# Mutating a minibinder against a nickel superoxide dismutase maturation protease

The target is the nickel-type superoxide dismutase maturation protease from Actinomycetes.

Target sequence: MILAWPLRIVEVHGPSMVPALRHGDRLVVWLRRPRRMPKVGTVVVVELPDRPLAVKRLAAVDGDRVRLEGDNEFASTDSRTLGALPSTAVRGRVLLRLWPRPGRVPKPVRP

Starting binder sequence: EEDSEDNWLLKVTIFRDGEVSTWIFNLDDEAFELPPDGLPDSVILELFKRDKNGNFVVVQTLIWILQ

All structures here are computer models, and every effect on binding is predicted from them, not measured.

## Candidate 1

Mutating Q to F at position 60 is expected to reduce affinity, so the starting design remains the current lead. In the binder's fourth strand, Q60 lies against target W5 and L7 and hydrogen-bonds to the L7 backbone. A phenylalanine side chain cannot make that bond, which may explain the loss, though the variant has no reliable bound model to inspect.

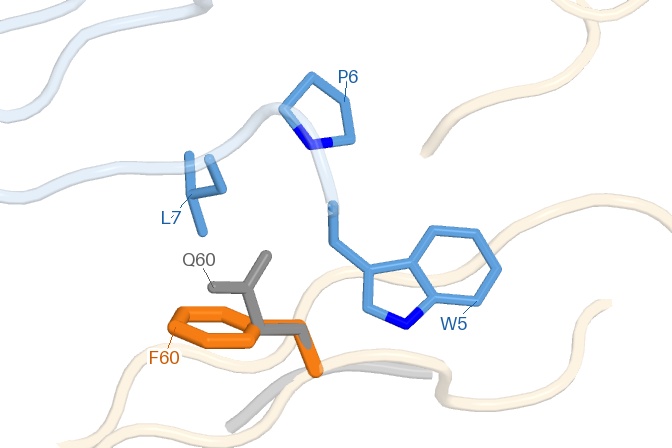
Q to F at position 60, overlaid on the earlier pose, with the old side chain in gray, the new one in orange and target W5, P6 and L7 in blue. The close-ups each come from a single predicted structure, whose polar contacts are dashed; only those that persist from model to model count as bonds in the text.

## Candidate 2

With L to P at position 10 and D to E at position 37, predicted affinity falls. Binder L10, in the first strand, rests on target L7, while loop residue D37 only grazes target R101. The variant cannot be placed with confidence. Proline lacks a backbone NH and often disrupts strands, making it the likelier cause, but the mutations are not tested separately.

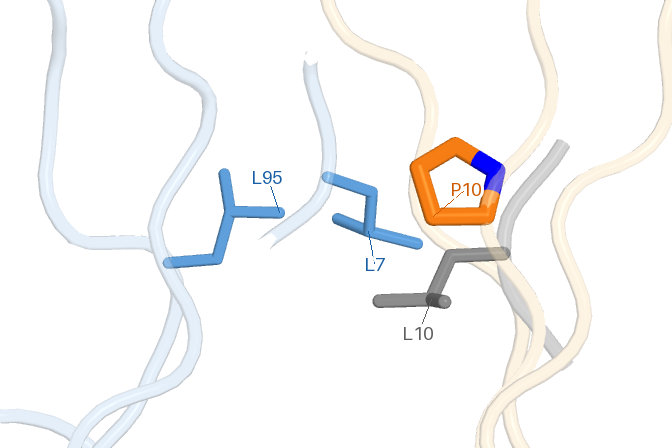
L to P at position 10, with target L7 and L95.

## Candidate 3

E to N at position 33 and L to T at position 39 are together expected to enhance affinity, and both enter the current lead. Neither residue at loop position 33 holds a steady contact here. Binder L39, also in a loop, leans on target W99 and P100, whereas T39 hydrogen-bonds to the P100 backbone. A small polar residue may suit this stretch of backbone. Binder D3 also gains a salt bridge to target R35, and binder W64 reaches target I9, so the benefit could have several sources.

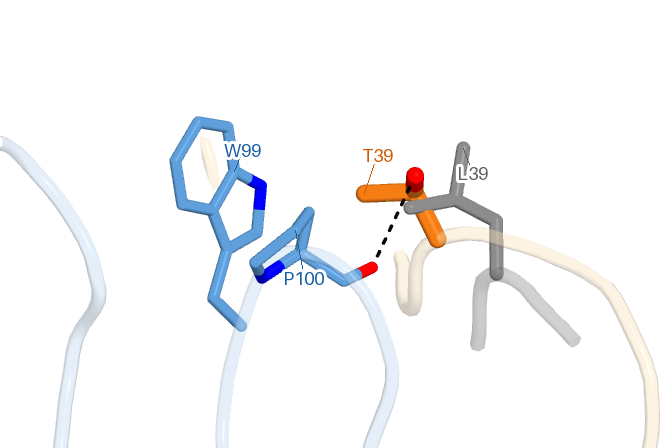
L to T at position 39, with target W99 and P100.

## Candidate 4

Combining G to L at position 38 with L to W at position 45 ranks far lower. Binder L45, in the third strand, sits against target I9 and V28, and loop residue G38 skims target P100, R101 and P102. No dependable pose emerges. Tryptophan may be too large for the site, or the loop may need glycine's flexibility.

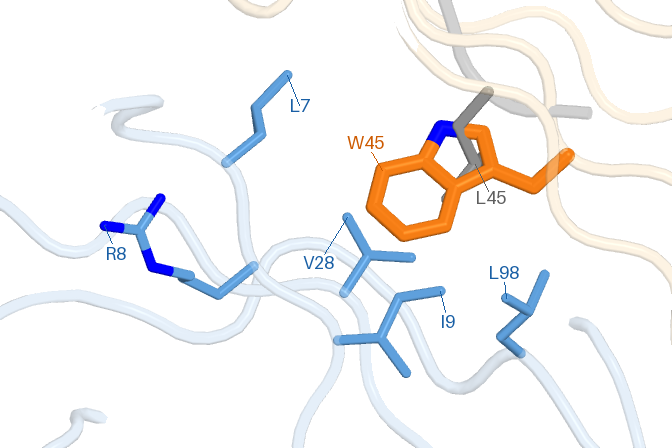
L to W at position 45, with target L7, R8, I9, V28 and L98.

## Candidate 5

W to Y at position 8 and W to F at position 64 leave predicted affinity about the same, and the pair is not kept. In the first strand, binder Y8 retains target W5 and W30 and adds a hydrogen bond to target R32. In the fourth, F64 covers target I9, R26, L98 and W99 as tryptophan does. Binder D3 loses target R35. Smaller aromatic rings appear adequate at both sites.

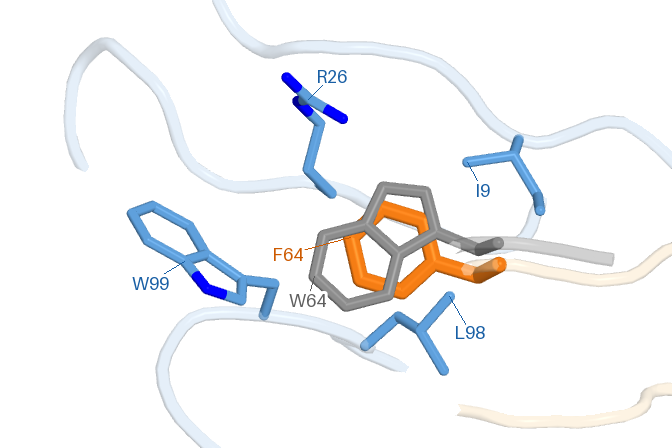
W to F at position 64, with target I9, R26, L98 and W99.

## Candidate 6

L to E at position 47 is expected to reduce affinity sharply. Binder L47, in the third strand, nestles against target P6, L7 and W30, and the variant finds no trustworthy pose. Burying a carboxylate in this nonpolar patch probably strips away its water without supplying a charged partner.

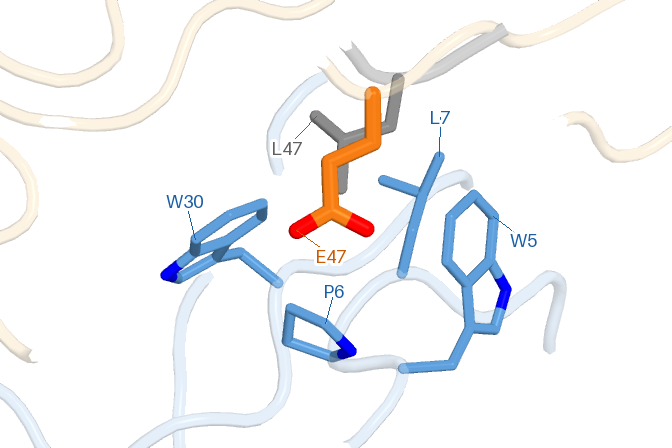
L to E at position 47, with target W5, P6, L7 and W30.

## Candidate 7

L to I at position 27 and E to D at position 30, both in loops, rank about level with the current lead, which stays unchanged. Binder I27 keeps the contact with target W30 and the backbone hydrogen bond to target R93, but loses target L95. Binder D30 forms a salt bridge with target K39, which E30 hardly reaches in the current lead, while binder D3 loses its bridge to target R35. These changes may cancel.

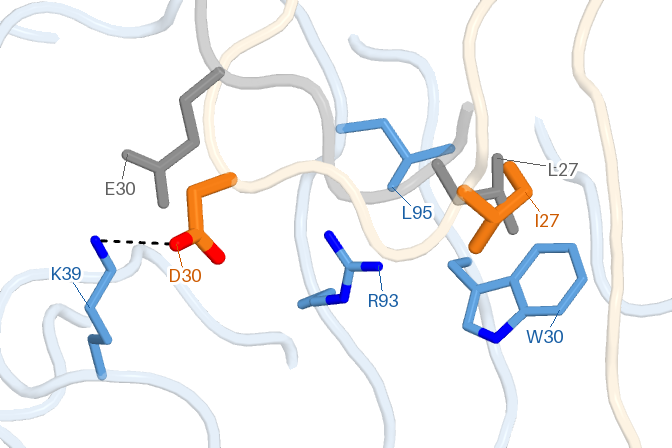
L to I at position 27 and E to D at position 30, with target W30, K39, R93 and L95.

## Candidate 8

L to A at position 66 is expected to help and is carried forward. Near the binder's C terminus, L66 only brushes target W99, and A66 has no stable contact in this model. Binder L45 gains target L7. Trimming a little-used hydrophobic side chain may let the strands settle, but the local contacts do not explain the gain.

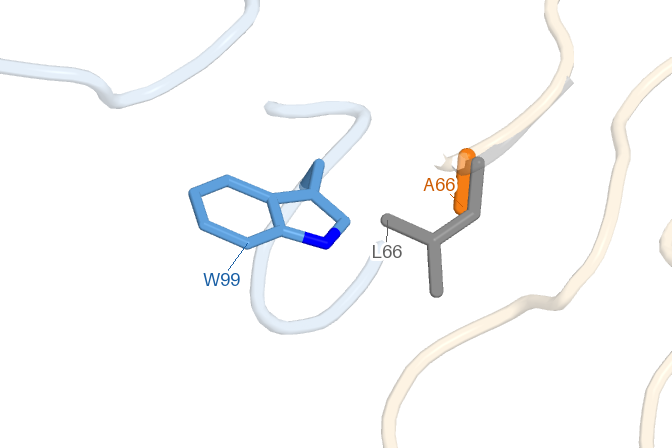
L to A at position 66, with target W99.

## Candidate 9

After L to A at position 10 and V to L at position 43, predicted affinity falls steeply. Binder A10 no longer reaches target L7, and position 43, in the third strand, trades target L98 for P102. The binder shifts, gaining a backbone hydrogen bond from D29 to target R93, while its W8, I14 and L45 lose target W5, P102 and I9, respectively. Shrinking one side chain and enlarging another plausibly spoils the fit of the sheet.

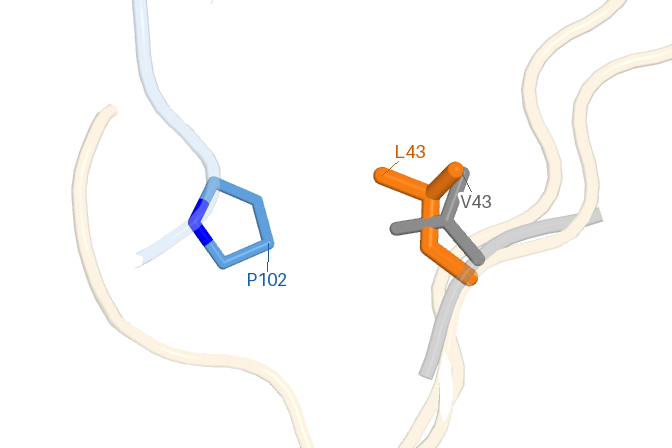
V to L at position 43, with the earlier binder overlaid on the new pose beside target P102.

## Candidate 10

The candidate with E to D at position 1 and W to Y at position 8 ranks higher and becomes the current lead. At the binder's N terminus, D1 turns a glancing contact with target R35 into a salt bridge, while Y8 preserves the packing against target W5 and W30. Binder E5 also pairs with target R93, although binder L47 loses target P6. Since Y8 was part of a neutral pair in candidate 5, the new charge pairing is a plausible but unproven explanation.

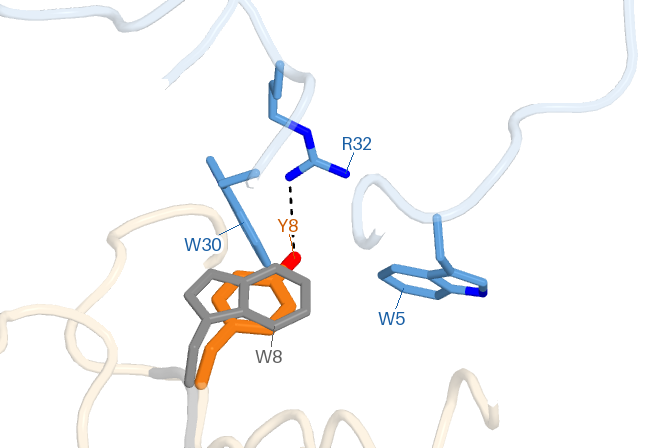
W to Y at position 8, with target W5, W30 and R32.

## Candidate 11

E to D at position 5 with Q to L at position 60 is inferior by the score. In the binder's opening loop, D5 maintains the salt bridge to target R93. Binder L60 still touches target W5 and L7 but gives up the hydrogen bond to the L7 backbone, and binder L62 loses target R8. Together with candidate 1, this suggests that nonpolar packing cannot replace glutamine's amide.

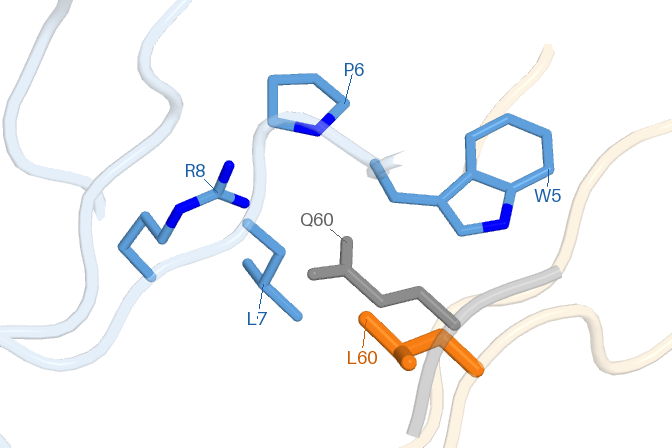
Q to L at position 60, with target W5, P6, L7 and R8.

## Candidate 12

With L to I at position 27 and P to Y at position 36, predicted affinity rises greatly, and both mutations are kept. Binder I27 again holds target W30 and R93 while releasing L95. Loop residue Y36 lies against target P102, which P36 scarcely meets. Binder D3 gains a salt bridge to target R32, and binder E5 adds packing and a hydrogen bond with target W30. Aromatic rings pair well with proline, and I27 brought no net gain in candidate 7, so Y36 may matter more, although it is never tested alone.

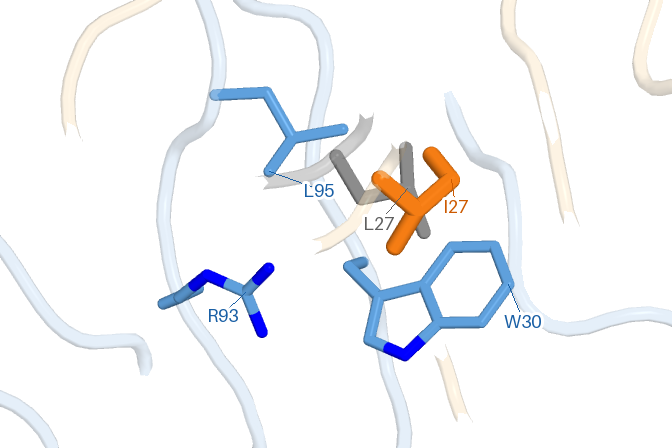
L to I at position 27, with target W30, R93 and L95.

## Candidate 13

L to W at position 47 is expected to hurt. Binder W47 keeps target L7 and W30 and adds P6, but binder D3 loses its salt bridge to target R32, and binder Y8 and L34 lose target W5 and G103, respectively. The bulky ring may gain local contact at the expense of the wider fit. With candidate 6, this points to a site that prefers a medium-sized nonpolar residue.

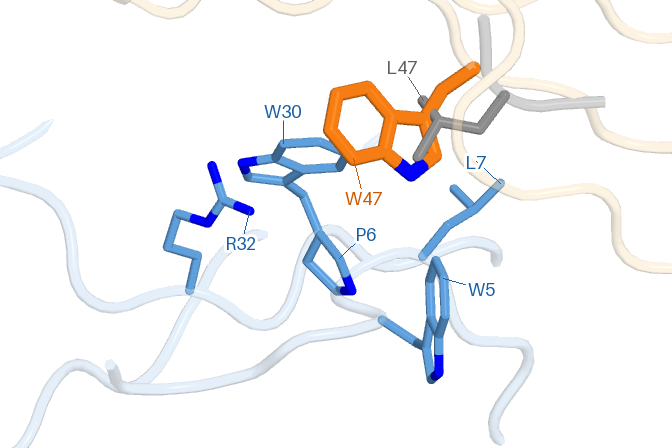
L to W at position 47, with target W5, P6, L7, W30 and R32.

## Candidate 14

Two loop mutations, F to V at position 32 and G to D at position 38, together rank lower. Binder F32 covers target L95 and L96, whereas V32 merely grazes target R104. Position 38 stays marginal to the interface. Binder L34 moves from target G103 to P102, and binder P40 loses target W99. Valine may be too short to cover the two leucines, though replacing glycine could also strain the loop.

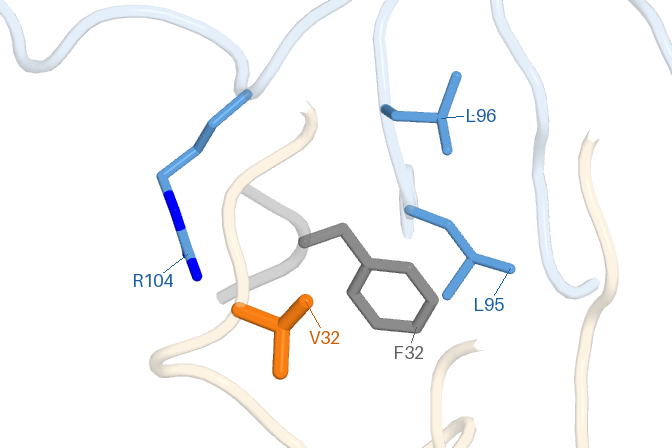
F to V at position 32, with target L95, L96 and R104.

## Candidate 15

L to I at position 45 plus Q to L at position 60 is expected to reduce affinity. Binder I45 contacts target L98 in place of L7, I9 and V28, and binder L60 again lacks the hydrogen bond to target L7. Several other contacts rearrange, and binder N33 loses a hydrogen bond to target R104. Every replacement of Q60 has accompanied a loss, so the separate cost of I45 is uncertain.

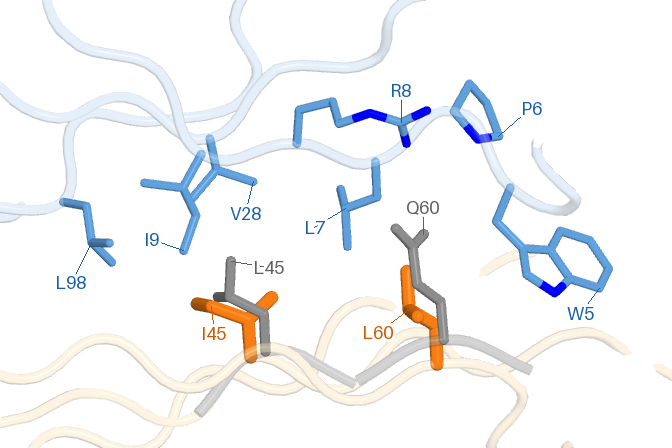
Q to L at position 60 and L to I at position 45, with target W5, L7, I9, V28 and L98.

## Candidate 16

S to N at position 4 and W to F at position 64 make little difference to the ranking, and neither is adopted. Either residue at binder loop position 4 only brushes target R35. Binder F64 loses target I9 but retains R26, L98 and W99. As in candidate 5, a single ring seems sufficient.

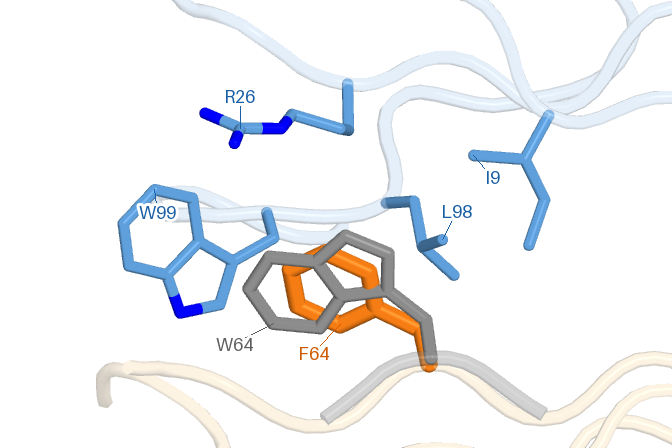
W to F at position 64, with target I9, R26, L98 and W99.

## Candidate 17

L to W at position 34 with L to Y at position 62 is far inferior by the score. Binder loop residue W34 keeps target L96 and G103 and adds P102 and R104, with a backbone hydrogen bond to the latter. In the fourth strand, Y62 keeps target L7 and I9 and bonds to the L7 backbone, but loses R8. Despite further gains elsewhere, binder L10 leaves target L7, and binder I14 and Y36 leave target P102. The larger rings may displace better-fitting contacts.

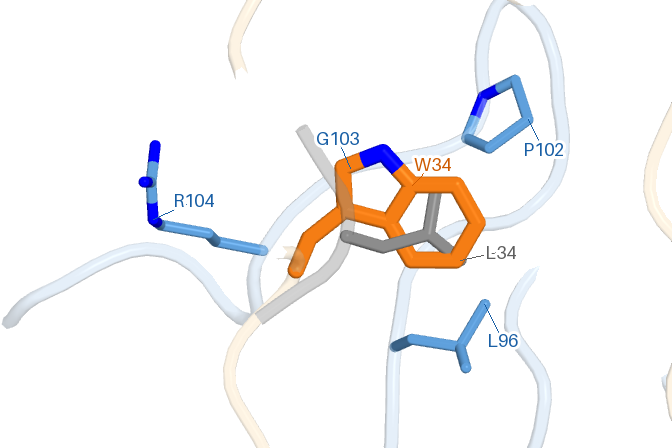
L to W at position 34, with target L96, P102, G103 and R104.

## Candidate 18

With L to I at position 62, predicted affinity is essentially unchanged, and the current lead stands. Binder I62 meets target L7, R8 and I9 just as leucine does, although binder W64 loses target L98. The site appears to tolerate different branching when size and nonpolar character are preserved.

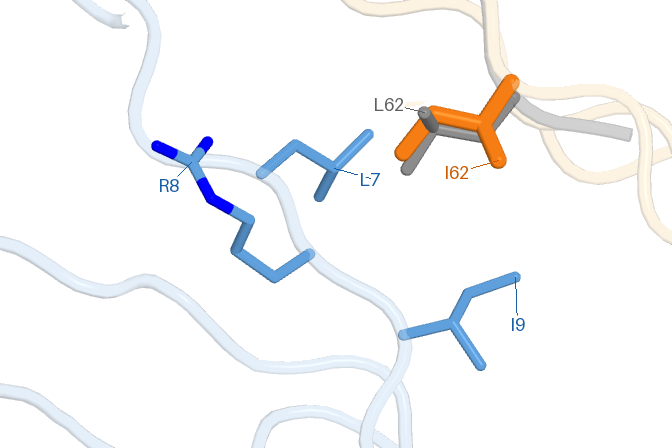
L to I at position 62, with target L7, R8 and I9.

## Candidate 19

D to Q at position 3 and Y to V at position 36 are together expected to hurt. Binder Q3, in the opening loop, keeps the backbone hydrogen bond to target R32 but replaces the salt bridge with an ordinary hydrogen bond. Binder V36 still touches target P102. New links from binder F32 and D37 to target R104 and R101, respectively, do not compensate, and binder T39 loses its packing against target P100. The missing charge, the smaller side chain at position 36 or both may be responsible.

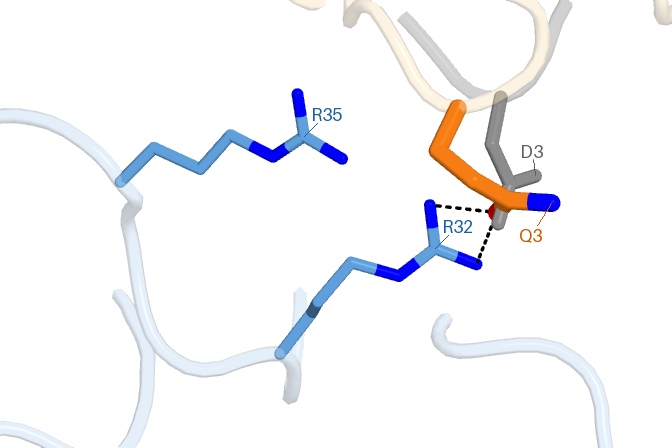
D to Q at position 3, with target R32 and R35.

## Final design

Candidate 12 is the best overall and ranks far higher than the start, with a confidently modelled interface. It carries E to D at position 1, W to Y at position 8, L to I at position 27, E to N at position 33, P to Y at position 36, L to T at position 39 and L to A at position 66.

Final binder sequence: DEDSEDNYLLKVTIFRDGEVSTWIFNIDDEAFNLPYDGTPDSVILELFKRDKNGNFVVVQTLIWIAQ

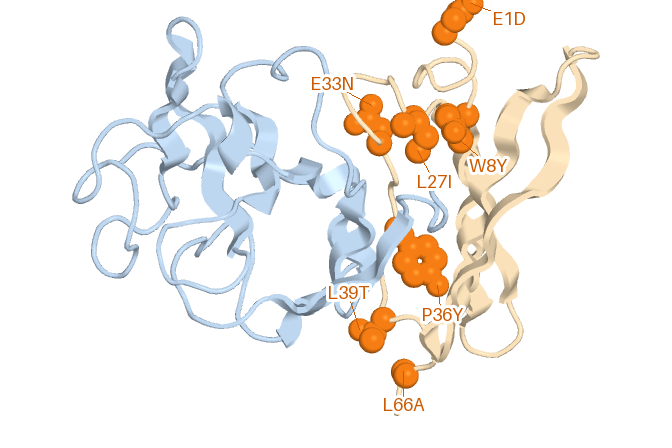
The final complex, with the target in pale blue, the binder in pale orange and side chains that differ from the start as orange spheres.

## What this target wants from a binder

The predictions favor a sheet of medium-sized nonpolar side chains, with binder L10, V43, L45, L47 and L or I at position 62 covering target L7, I9, V28, W30 and L98. Beside them, binder Q60 is preferred, probably for its hydrogen bond to the target L7 backbone. Aromatic residues complete this surface: Y or W at binder position 8 against target W5 and W30, and W or F at position 64 against target R26, L98 and W99.

In the binder's loops, the best-ranked model places F32 on target L95 and L96, L34 on target L96 and G103, and Y36 on target P102, with T39 hydrogen-bonded to the target P100 backbone. Acidic binder residues 3, 5 and 30 pair with target R32, R93 and K39, respectively. These loop preferences rest on paired mutations and are less certain individually. At binder position 66, alanine is favored over leucine.

The predictions argue most directly against glutamate or tryptophan at binder position 47 and phenylalanine at 60. Paired mutations also caution against proline or alanine at 10, extra bulk at 34, 43, 45 or 62, replacing glycine at 38, shrinking the rings at 32 or 36, and removing the charge at 3. A larger side chain that adds local contacts can still lower predicted affinity when the rest of the interface loses its fit.